Researcher: The target is a bacterial tail assembly chaperone: MEKILYIDGKPVKLKSTGAFMLRYKQQFHRDALKDLYKLQEAVEEETNEETGETVQIIKDIEALNLEIFFDMIWTLAKTANPQIPPAMEWLDTFDEFPLEEILPEALKLIMASMGSTVESKKK

The starting design is an antibody Fv: VH: QVQLQQSGAELARPGASVKLSCKASGYISELQAINWVKQRTGQGLEWIGEILVRYDLSYYNEKFKGKATLTADKSSSTAYMQLSSLTSEDSAVYFCTRVDGLPISSDRPLEYWGQGTLVTVSA VL: QAVVTQESALTTSPGETVTLTCRSSTGAVTTSNKANWVQEKPDHLFTGLIGGTSNRFPGVPARFSGSLIGDKAALTITGAQTEDEAIYFCALWYSRRFVFGGGTKLTVL

The two are predicted to dock like this:
Amino acid sequence: MEKILYIDGKPVKLKSTGAFMLRYKQQFHRDALKDLYKLQEAVEEETNEETGETVQIIKDIEALNLEIFFDMIWTLAKTANPQIPPAMEWLDTFDEFPLEEILPEALKLIMASMGSTVESKKK
Amino acid sequence: QVQLQQSGAELARPGASVKLSCKASGYISELQAINWVKQRTGQGLEWIGEILVRYDLSYYNEKFKGKATLTADKSSSTAYMQLSSLTSEDSAVYFCTRVDGLPISSDRPLEYWGQGTLVTVSA
Amino acid sequence: QAVVTQESALTTSPGETVTLTCRSSTGAVTTSNKANWVQEKPDHLFTGLIGGTSNRFPGVPARFSGSLIGDKAALTITGAQTEDEAIYFCALWYSRRFVFGGGTKLTVL
Repeated sequence: MEKILYIDGKPVKLKSTGAFMLRYKQQFHRDALKDLYKLQEAVEEETNEETGETVQIIKDIEALNLEIFFDMIWTLAKTANPQIPPAMEWLDTFDEFPLEEILPEALKLIMASMGSTVESKKK
Repeated sequence: QVQLQQSGAELARPGASVKLSCKASGYISELQAINWVKQRTGQGLEWIGEILVRYDLSYYNEKFKGKATLTADKSSSTAYMQLSSLTSEDSAVYFCTRVDGLPISSDRPLEYWGQGTLVTVSA
Repeated sequence: QAVVTQESALTTSPGETVTLTCRSSTGAVTTSNKANWVQEKPDHLFTGLIGGTSNRFPGVPARFSGSLIGDKAALTITGAQTEDEAIYFCALWYSRRFVFGGGTKLTVL
């Protein structure tokens, strides 16, 4: 699953596959599910009144764990383009990085690639 | 089926602490979150907080911060709630209920409930 | 602080359709509130019925349905049975926490 976002006027391709959790763990040595759980402190669901669709929006920027946010975005970008540099160097290529526009789209990609993996199973 | 077995009734004096347990059996999700709910006699329900058992990671209703402490033992699929500095206001039946999946990807289903633990605080 | 309001009591008869409602003090209830409906029967027997506004849990009778009606979440029992006499709680999700309504005592005569 992939999407192109325009960040700082530049086209940035983001991609998520079934390997997202493993790639994230190999790169950052953290558990992606635990980090996704932590992100919910800073986000809220909002329903579009016209379409009935729900999206995650940043409610509290101060509660947002920037490390988790940037690491997940970079993982998506690295999946789409293996040539991008390590996270800090990559982020330094942007003059602006609009968190409130990027996070909702990134979460959509991540959730879609995880499917029912994060849901309960019954015996 | 999923079953939630709670510990037995507690009788305590003001100022004491009690520790309640909730053991899940049957199918156990990697993202099992045990939620705790208070019901005072003849009253509605109050959400206390939740604990993500796999990561021993908890979140609290602000009203119960300092009163309730949630912990978990992943190996036994058991969640614990300690109530401290007990007063008569803490006399209630306490329930655990299980939610699976991440909050940002889950409908937060309150499907399975424990049988409740009666806590009585007597002067 | 959000307050969730339910009818305190409703009376119906076997075979009739009854609708319980769940209102949020913060505005219209939406799918983002992930409405849950829970049944309490005597001796503190709690059973989940509906989650995510309208998703009936496995094993829950088809006569139970959840929806949004106007600005409220709703639980509809189509063809009420005598064993449906119980207290029904709704719970609404507000980003990080559940808030429960006061419960509706349903009497089936």

How does it sit?

Modeller: All structures and outcomes here are computed, not measured, with each effect judged by comparing predicted interfaces. H: and L: mark the binder's heavy and light chains, target residues have no prefix, and numbering is sequential along each chain.

CDR-H3, from H:Leu102 to H:Ser105, covers a largely hydrophobic patch including Leu36, Tyr37, Met111 and Val118. CDR-H2 surrounds Tyr37, while CDR-L1 makes polar contacts with Glu45 and Thr47 on a strand. This design is our reference until a variant outranks it.

Researcher: What do H:P103F and H:I104L do?

Modeller: The variant is predicted to bind worse. In the reference, H:Pro103 rests against Tyr37 and Gln40, and H:Ile104 contacts Leu36, Gln40 and Met111 while its backbone hydrogen-bonds to Gln56. The mutated loop has no reliable placement, so its contacts are unknown.

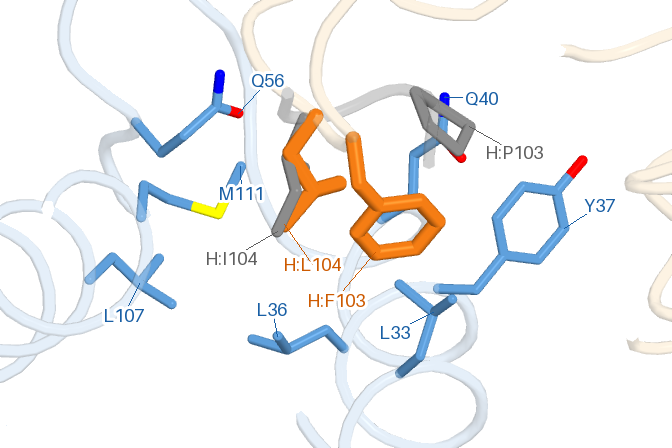
H:I104L and H:P103F, with old side chains in gray, new ones in orange, and target residues including Tyr37, Gln40 and Met111 in blue. These views use one predicted model apiece and draw its polar contacts as dashes; the text counts only contacts that most of the models share.

Researcher: And H:S29L, H:Y55R and L:T31K?

Modeller: Computed binding goes down sharply, leaving no trustworthy pose. H:Ser29 has no steady contact to lose, but H:Tyr55 hydrogen-bonds to Asp31 and L:Thr31 to Thr47. Long, charged replacements may fit those sites poorly, though their effects cannot be separated.

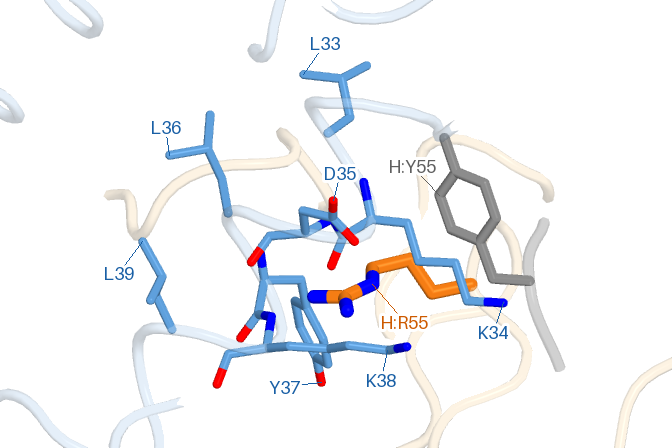
H:Y55R, laid onto the reference pose, near Leu33, Lys34 and Tyr37.

Researcher: What about H:S29N with H:R54N?

Modeller: The modelled interface deteriorates. Of the original pair, only H:Arg54 grazes the target, at Asp31, and neither asparagine holds a contact. The effect may be indirect: H:Tyr55 loses its hydrogen bond to Asp31 and H:Asp100 leaves Ser120, although L:Ser95 gains a bond to Glu44.

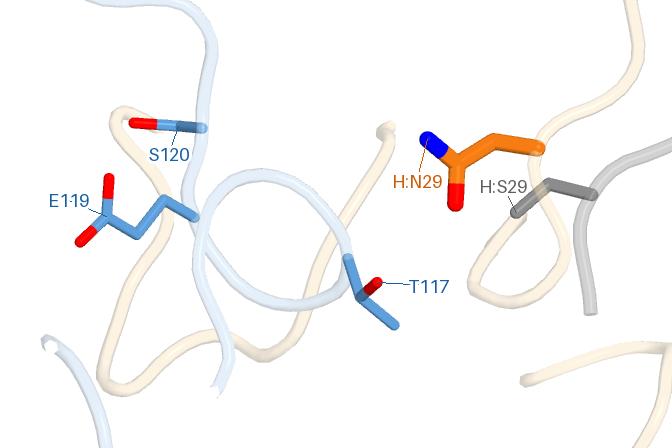
H:S29N with Thr117, Glu119 and Ser120.

Researcher: H:E50D and H:L102Y?

Modeller: By the model, this variant is far less likely to bind, and its position is uncertain. Aspartate may be too short to keep H:Glu50's hydrogen bond to Tyr37. Tyrosine may also be too bulky where H:Leu102 nestles among Leu36, Tyr37 and Val118.

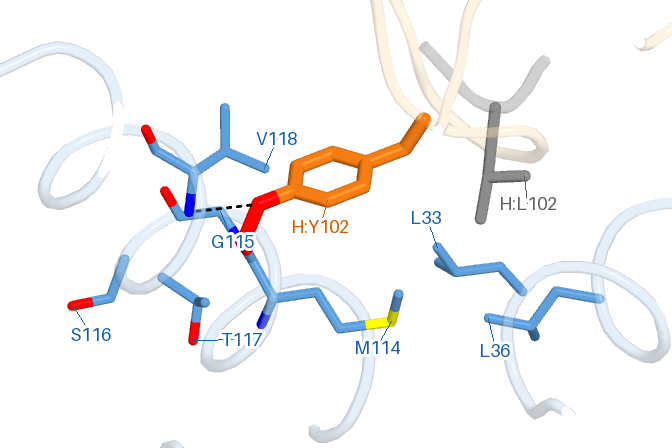
H:L102Y with Leu33, Leu36, Met114 and Val118.

Researcher: How do H:Y55Q and L:R96T fare?

Modeller: Computed binding goes down. H:Gln55 touches Leu33 and Lys34 but lacks the tyrosine's packing and hydrogen bond with Asp31, and L:Thr96 meets Gln40 where the arginine meets Glu41. Contacts with Glu44, Ser120 and Lys121 also disappear, so the smaller side chains perhaps brace the interface less well.

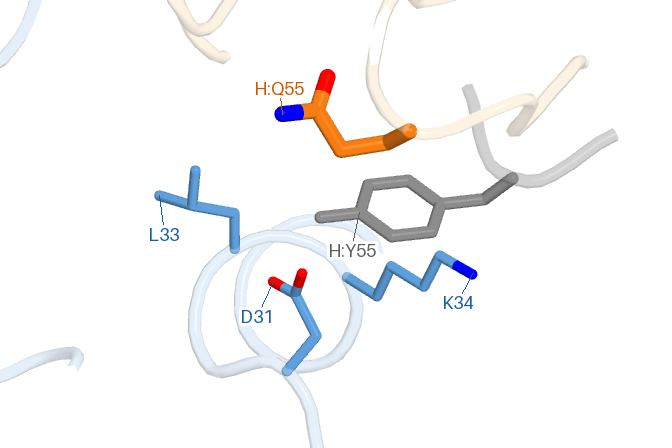
H:Y55Q beside Asp31, Leu33 and Lys34.

Researcher: What about H:P103F and H:I104L together with H:S105G?

Modeller: This variant is predicted to bind better and becomes the reference. In a shifted pose, H:Phe103 adds Leu36 to the proline's contacts. H:Leu104 gives up Leu36 and the backbone bond to Gln56 but reaches Val43 and Leu107. H:Gly105 only brushes Met111, whereas serine lies against Met111 and Val118.

Since the other two mutations lower computed binding without it, glycine makes the difference in this combination. Its small size or backbone freedom probably lets its hydrophobic neighbours settle against the helices.

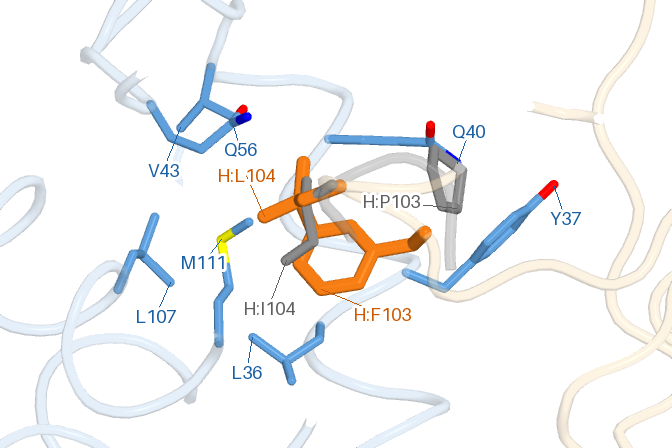
H:I104L and H:P103F among Leu36, Tyr37, Val43, Leu107 and Met111.

Researcher: And H:L31A with H:A33V?

Modeller: The modelled interface improves, and both CDR-H1 mutations carry forward. H:Ala31 keeps Leu33 but lets go of Val118, and neither residue at H:33 makes a steady contact. The pose moves, bringing H:Leu102 onto Leu36 and Met111, and H:Phe103 onto Leu33. The benefit may therefore come from CDR-H3 seating more closely.

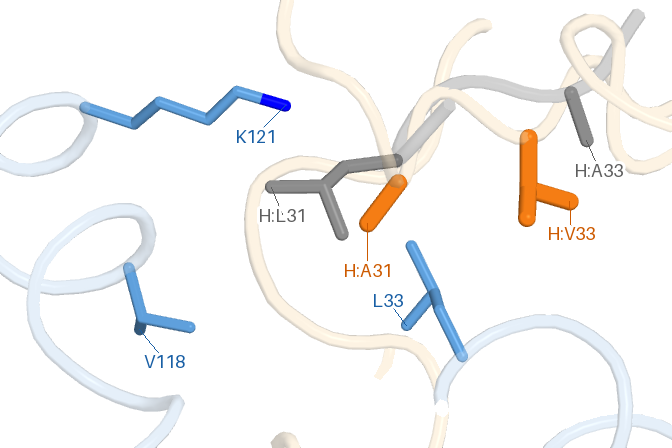
H:L31A and H:A33V with Leu33, Val118 and Lys121.

Researcher: What does H:R54E do?

Modeller: Computed binding goes up, making this the new reference. Neither side chain steadily touches the target, so direct contacts do not explain it. Elsewhere, H:Glu30 forms a salt bridge with Lys121 and H:Ala31 reaches Val118, which may outweigh losing the hydrogen bond from H:Tyr55 to Asp31.

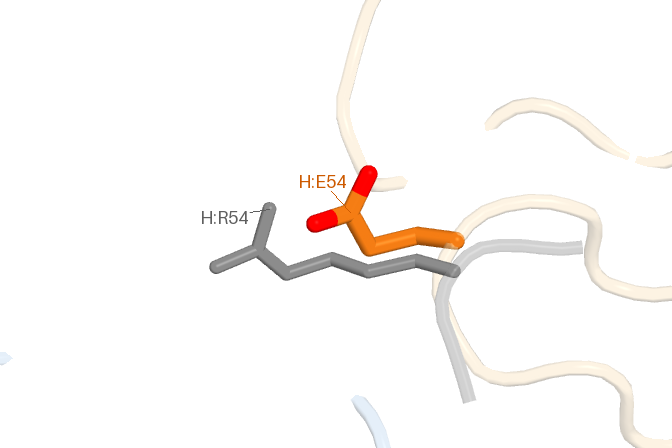
H:R54E, with no target residue close enough to draw.

Researcher: H:Y59F, H:S106G and L:S32Y?

Modeller: Together they are predicted to bind far worse. H:Phe59 trades a faint touch on Tyr37 for Gln40 and Glu41, and H:Gly106 grazes Glu45 where serine has no steady partner. L:Tyr32 bonds to Glu46, replacing the serine's side-chain and backbone bonds to Thr47. The pose shifts, breaking the reference's salt bridge between H:Asp100 and Lys122. The new packing apparently cannot make up for these polar anchors.

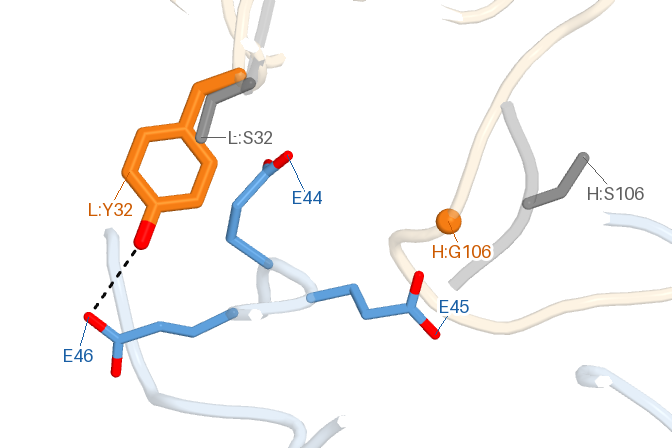
L:S32Y and H:S106G near Glu44, Glu45 and Glu46, with the old binder laid onto the new pose.

Researcher: How about H:G101H and L:R96L?

Modeller: The modelled interface deteriorates greatly. H:His101 skims Ser116 where glycine skims Glu119, and L:Leu96 keeps Gln40 while adding Glu41, an acidic partner for a nonpolar side chain. The binder shifts and loses the Lys121 salt bridge and H:Ala31's contact with Val118. Either mutation could be responsible.

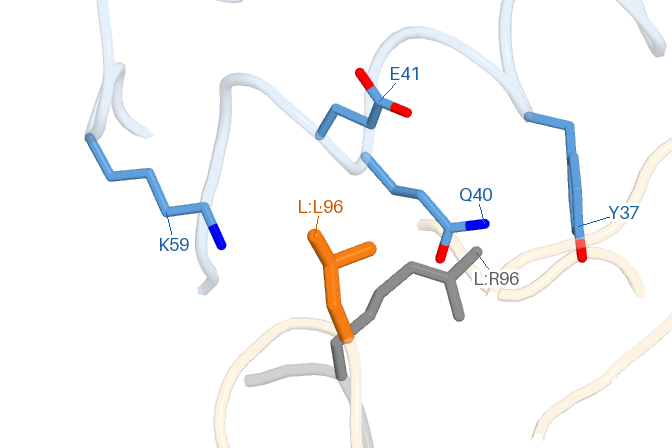
L:R96L with Tyr37, Gln40, Glu41 and Lys59.

Researcher: And H:L52F, H:R108K and L:T31R?

Modeller: That variant is less likely to bind, by the model. H:Phe52 keeps Tyr37 and adds Leu33, but the hydrogen bonds from H:Arg108 to Gln40 and from L:Thr31 to Thr47 fade to glancing contacts. Lysine preserves arginine's charge, but seemingly not its bonding geometry.

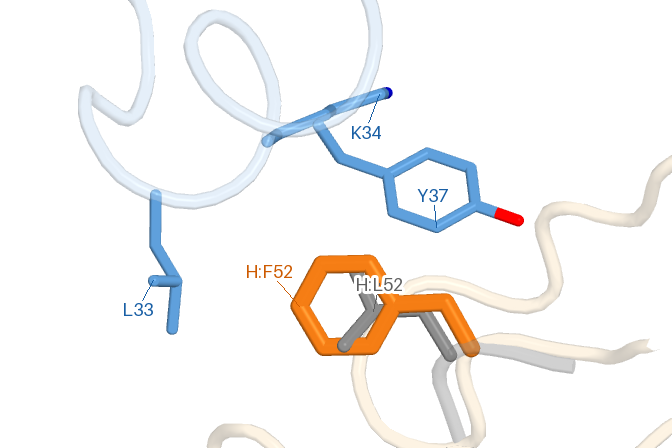
H:L52F beside Leu33, Lys34 and Tyr37.

Researcher: What happens with H:G105H and H:R108E?

Modeller: Computed binding drops steeply, and no dependable pose emerges. H:Gly105 lies close to Glu45, Gln56 and Met111, where histidine may crowd the loop. Glutamate also reverses H:Arg108's charge and cannot donate a hydrogen bond to Gln40 as arginine can.

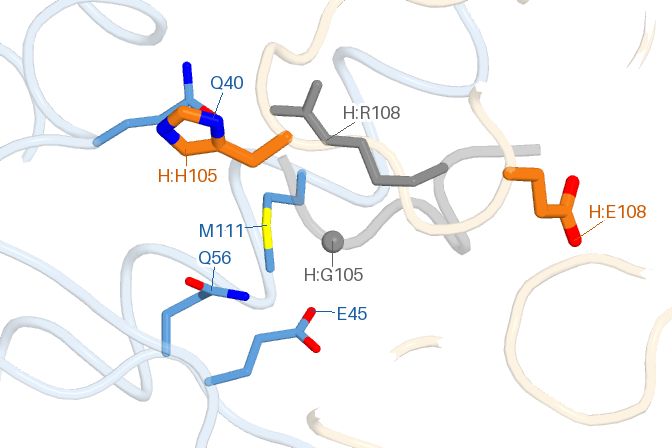
H:G105H and H:R108E, laid onto the reference pose, with Gln40, Glu45, Gln56 and Met111.

Researcher: H:I28Y, H:L52E and H:R98Y?

Modeller: The model finds this variant much less likely to bind and cannot place it with confidence. H:Ile28 only grazes Lys122 and H:Arg98 has no steady contact, whereas H:Leu52 lies against Tyr37. Putting a charge against that ring is a plausible cause, though not an isolated one.

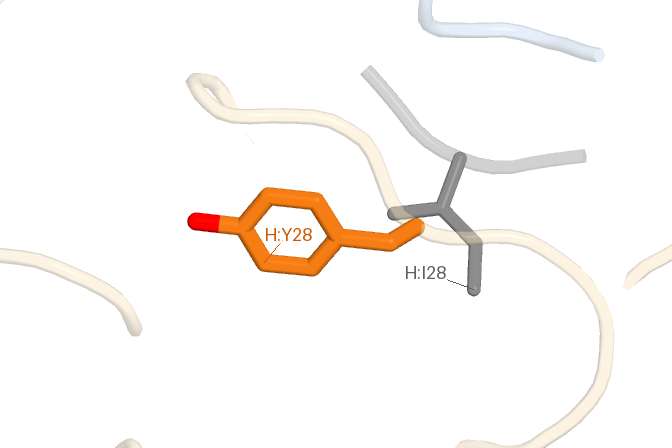
H:I28Y, with no target residue within drawing range.

Researcher: What about H:E30I, H:V33A and H:G105F?

Modeller: The variant is predicted to bind much worse. H:Ile30 touches Leu33 instead of pairing with Lys121, and H:Ala33 loses valine's light touch on Tyr37. H:Phe105 gains real packing against Leu36, Leu107 and Met111, yet the Lys122 salt bridge also goes. Extra hydrophobic contact seems not to repay the loss of both charge pairs.

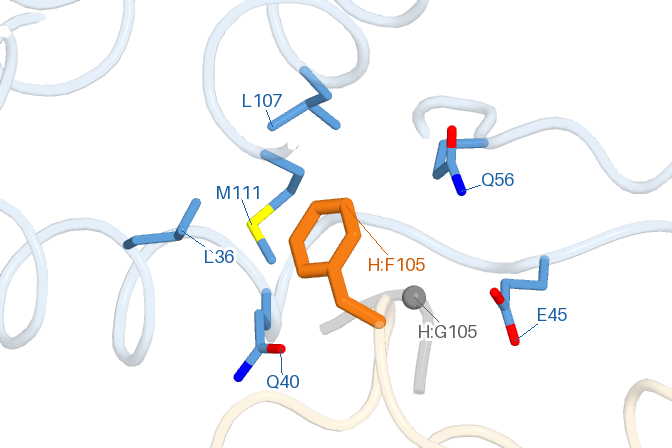
H:G105F among Leu36, Gln40, Leu107 and Met111.

Researcher: And H:L52D with H:S106L?

Modeller: Computed binding falls a long way, with the pose unresolved. H:Ser106 has no steady partner, while H:Leu52 again gives way to an acid. This fits Tyr37 preferring a nonpolar neighbour there, although H:Leu106 may contribute.

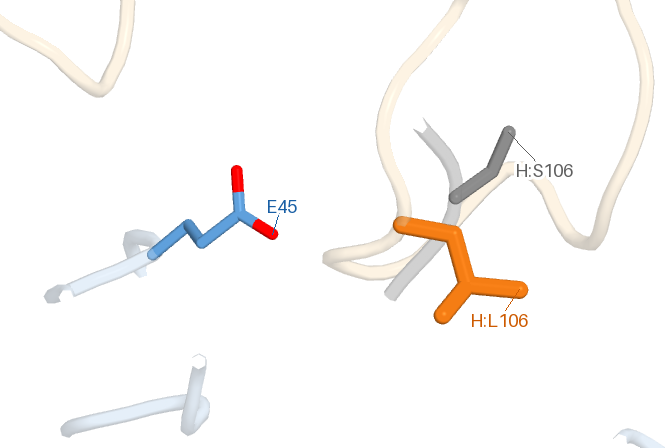
H:S106L near Glu45.

Researcher: How do H:Y55R and H:R98F fare?

Modeller: The modelled interface deteriorates severely. H:Arg55 retains the tyrosine's contacts with Asp31, Leu33 and Lys34, and even adds a salt bridge to Asp31. Neither residue at H:98 holds a target contact, but H:Asp100 loses its bridge to Lys122 and H:Leu102 leaves Leu36. Changing the base of CDR-H3 may disturb the loop, though both variants containing H:Y55R fare poorly.

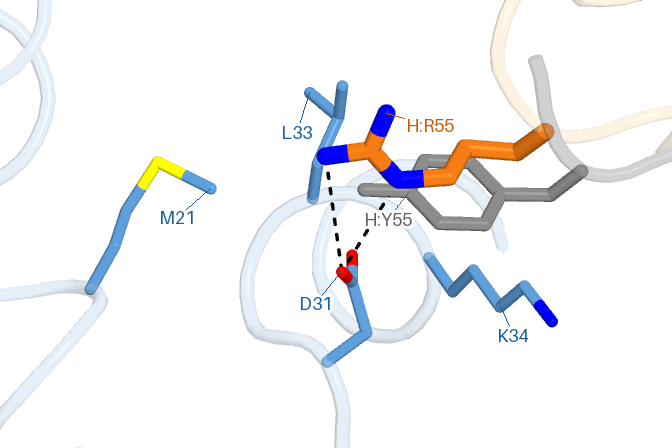
H:Y55R with Met21, Asp31, Leu33 and Lys34.

Researcher: What does H:V99I do?

Modeller: It is predicted to bind far worse. Neither side chain steadily touches the target, and the only contact change is L:Ser32 gaining Glu45, so the contacts leave this unexplained.

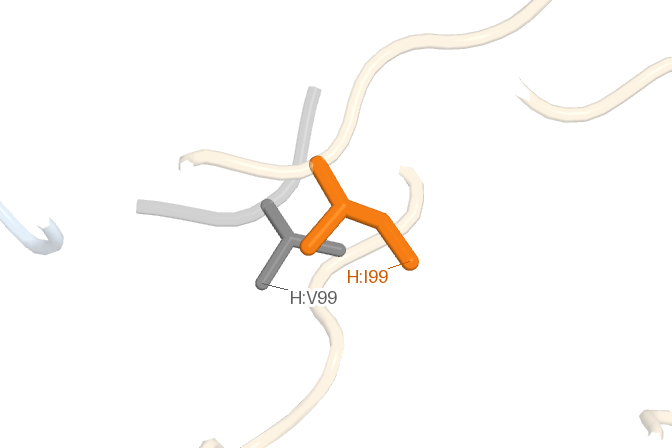
H:V99I, with no target residue near enough to show.

Researcher: Which design is best overall?

Modeller: The one carrying H:L31A, H:A33V, H:R54E, H:P103F, H:I104L and H:S105G. Its interface is modelled with confidence, and it is predicted to bind far better than the start: VH: QVQLQQSGAELARPGASVKLSCKASGYISEAQVINWVKQRTGQGLEWIGEILVEYDLSYYNEKFKGKATLTADKSSSTAYMQLSSLTSEDSAVYFCTRVDGLFLGSDRPLEYWGQGTLVTVSA VL: QAVVTQESALTTSPGETVTLTCRSSTGAVTTSNKANWVQEKPDHLFTGLIGGTSNRFPGVPARFSGSLIGDKAALTITGAQTEDEAIYFCALWYSRRFVFGGGTKLTVL

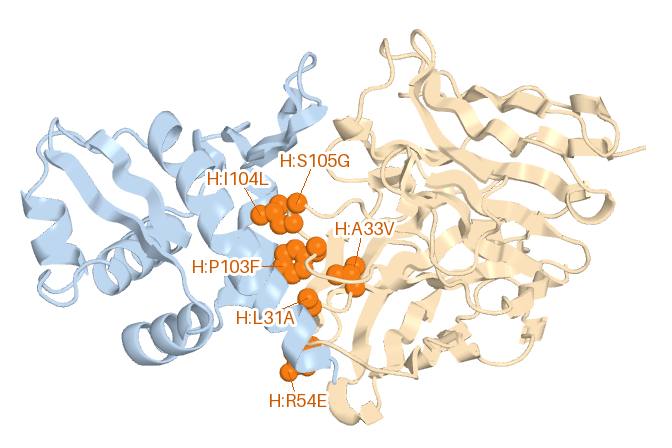
The whole final complex, with the target pale blue, the binder pale orange and side chains that differ from the start as orange spheres.

Researcher: What does this target want from a binder?

Modeller: The predictions favor a hydrophobic CDR-H3 tip, with H:Leu102, H:Phe103 and H:Leu104 covering Leu36, Tyr37 and Met111, followed by glycine at H:105. Tyr37 also takes a hydrogen bond from H:Glu50 and nonpolar packing from H:Leu52 and H:Leu57, with aromatic H:Tyr55 nearby. H:Ala31 with H:Val33, and H:Glu54, appear to help indirectly.

Around that core, they favor polar anchors: acidic H:Glu30 and H:Asp100 for Lys121 and Lys122, H:Arg108 for Gln40, L:Lys34 for Glu45, and small hydroxyl-bearing L:Thr31 and L:Ser32 for Thr47.

They argue against acids at H:52, bulk at H:105, arginine at H:55 and trading polar anchors for packing, though that evidence comes from combined mutations. The base of CDR-H3 also calls for caution, since one extra carbon at H:Val99 sharply lowers computed binding.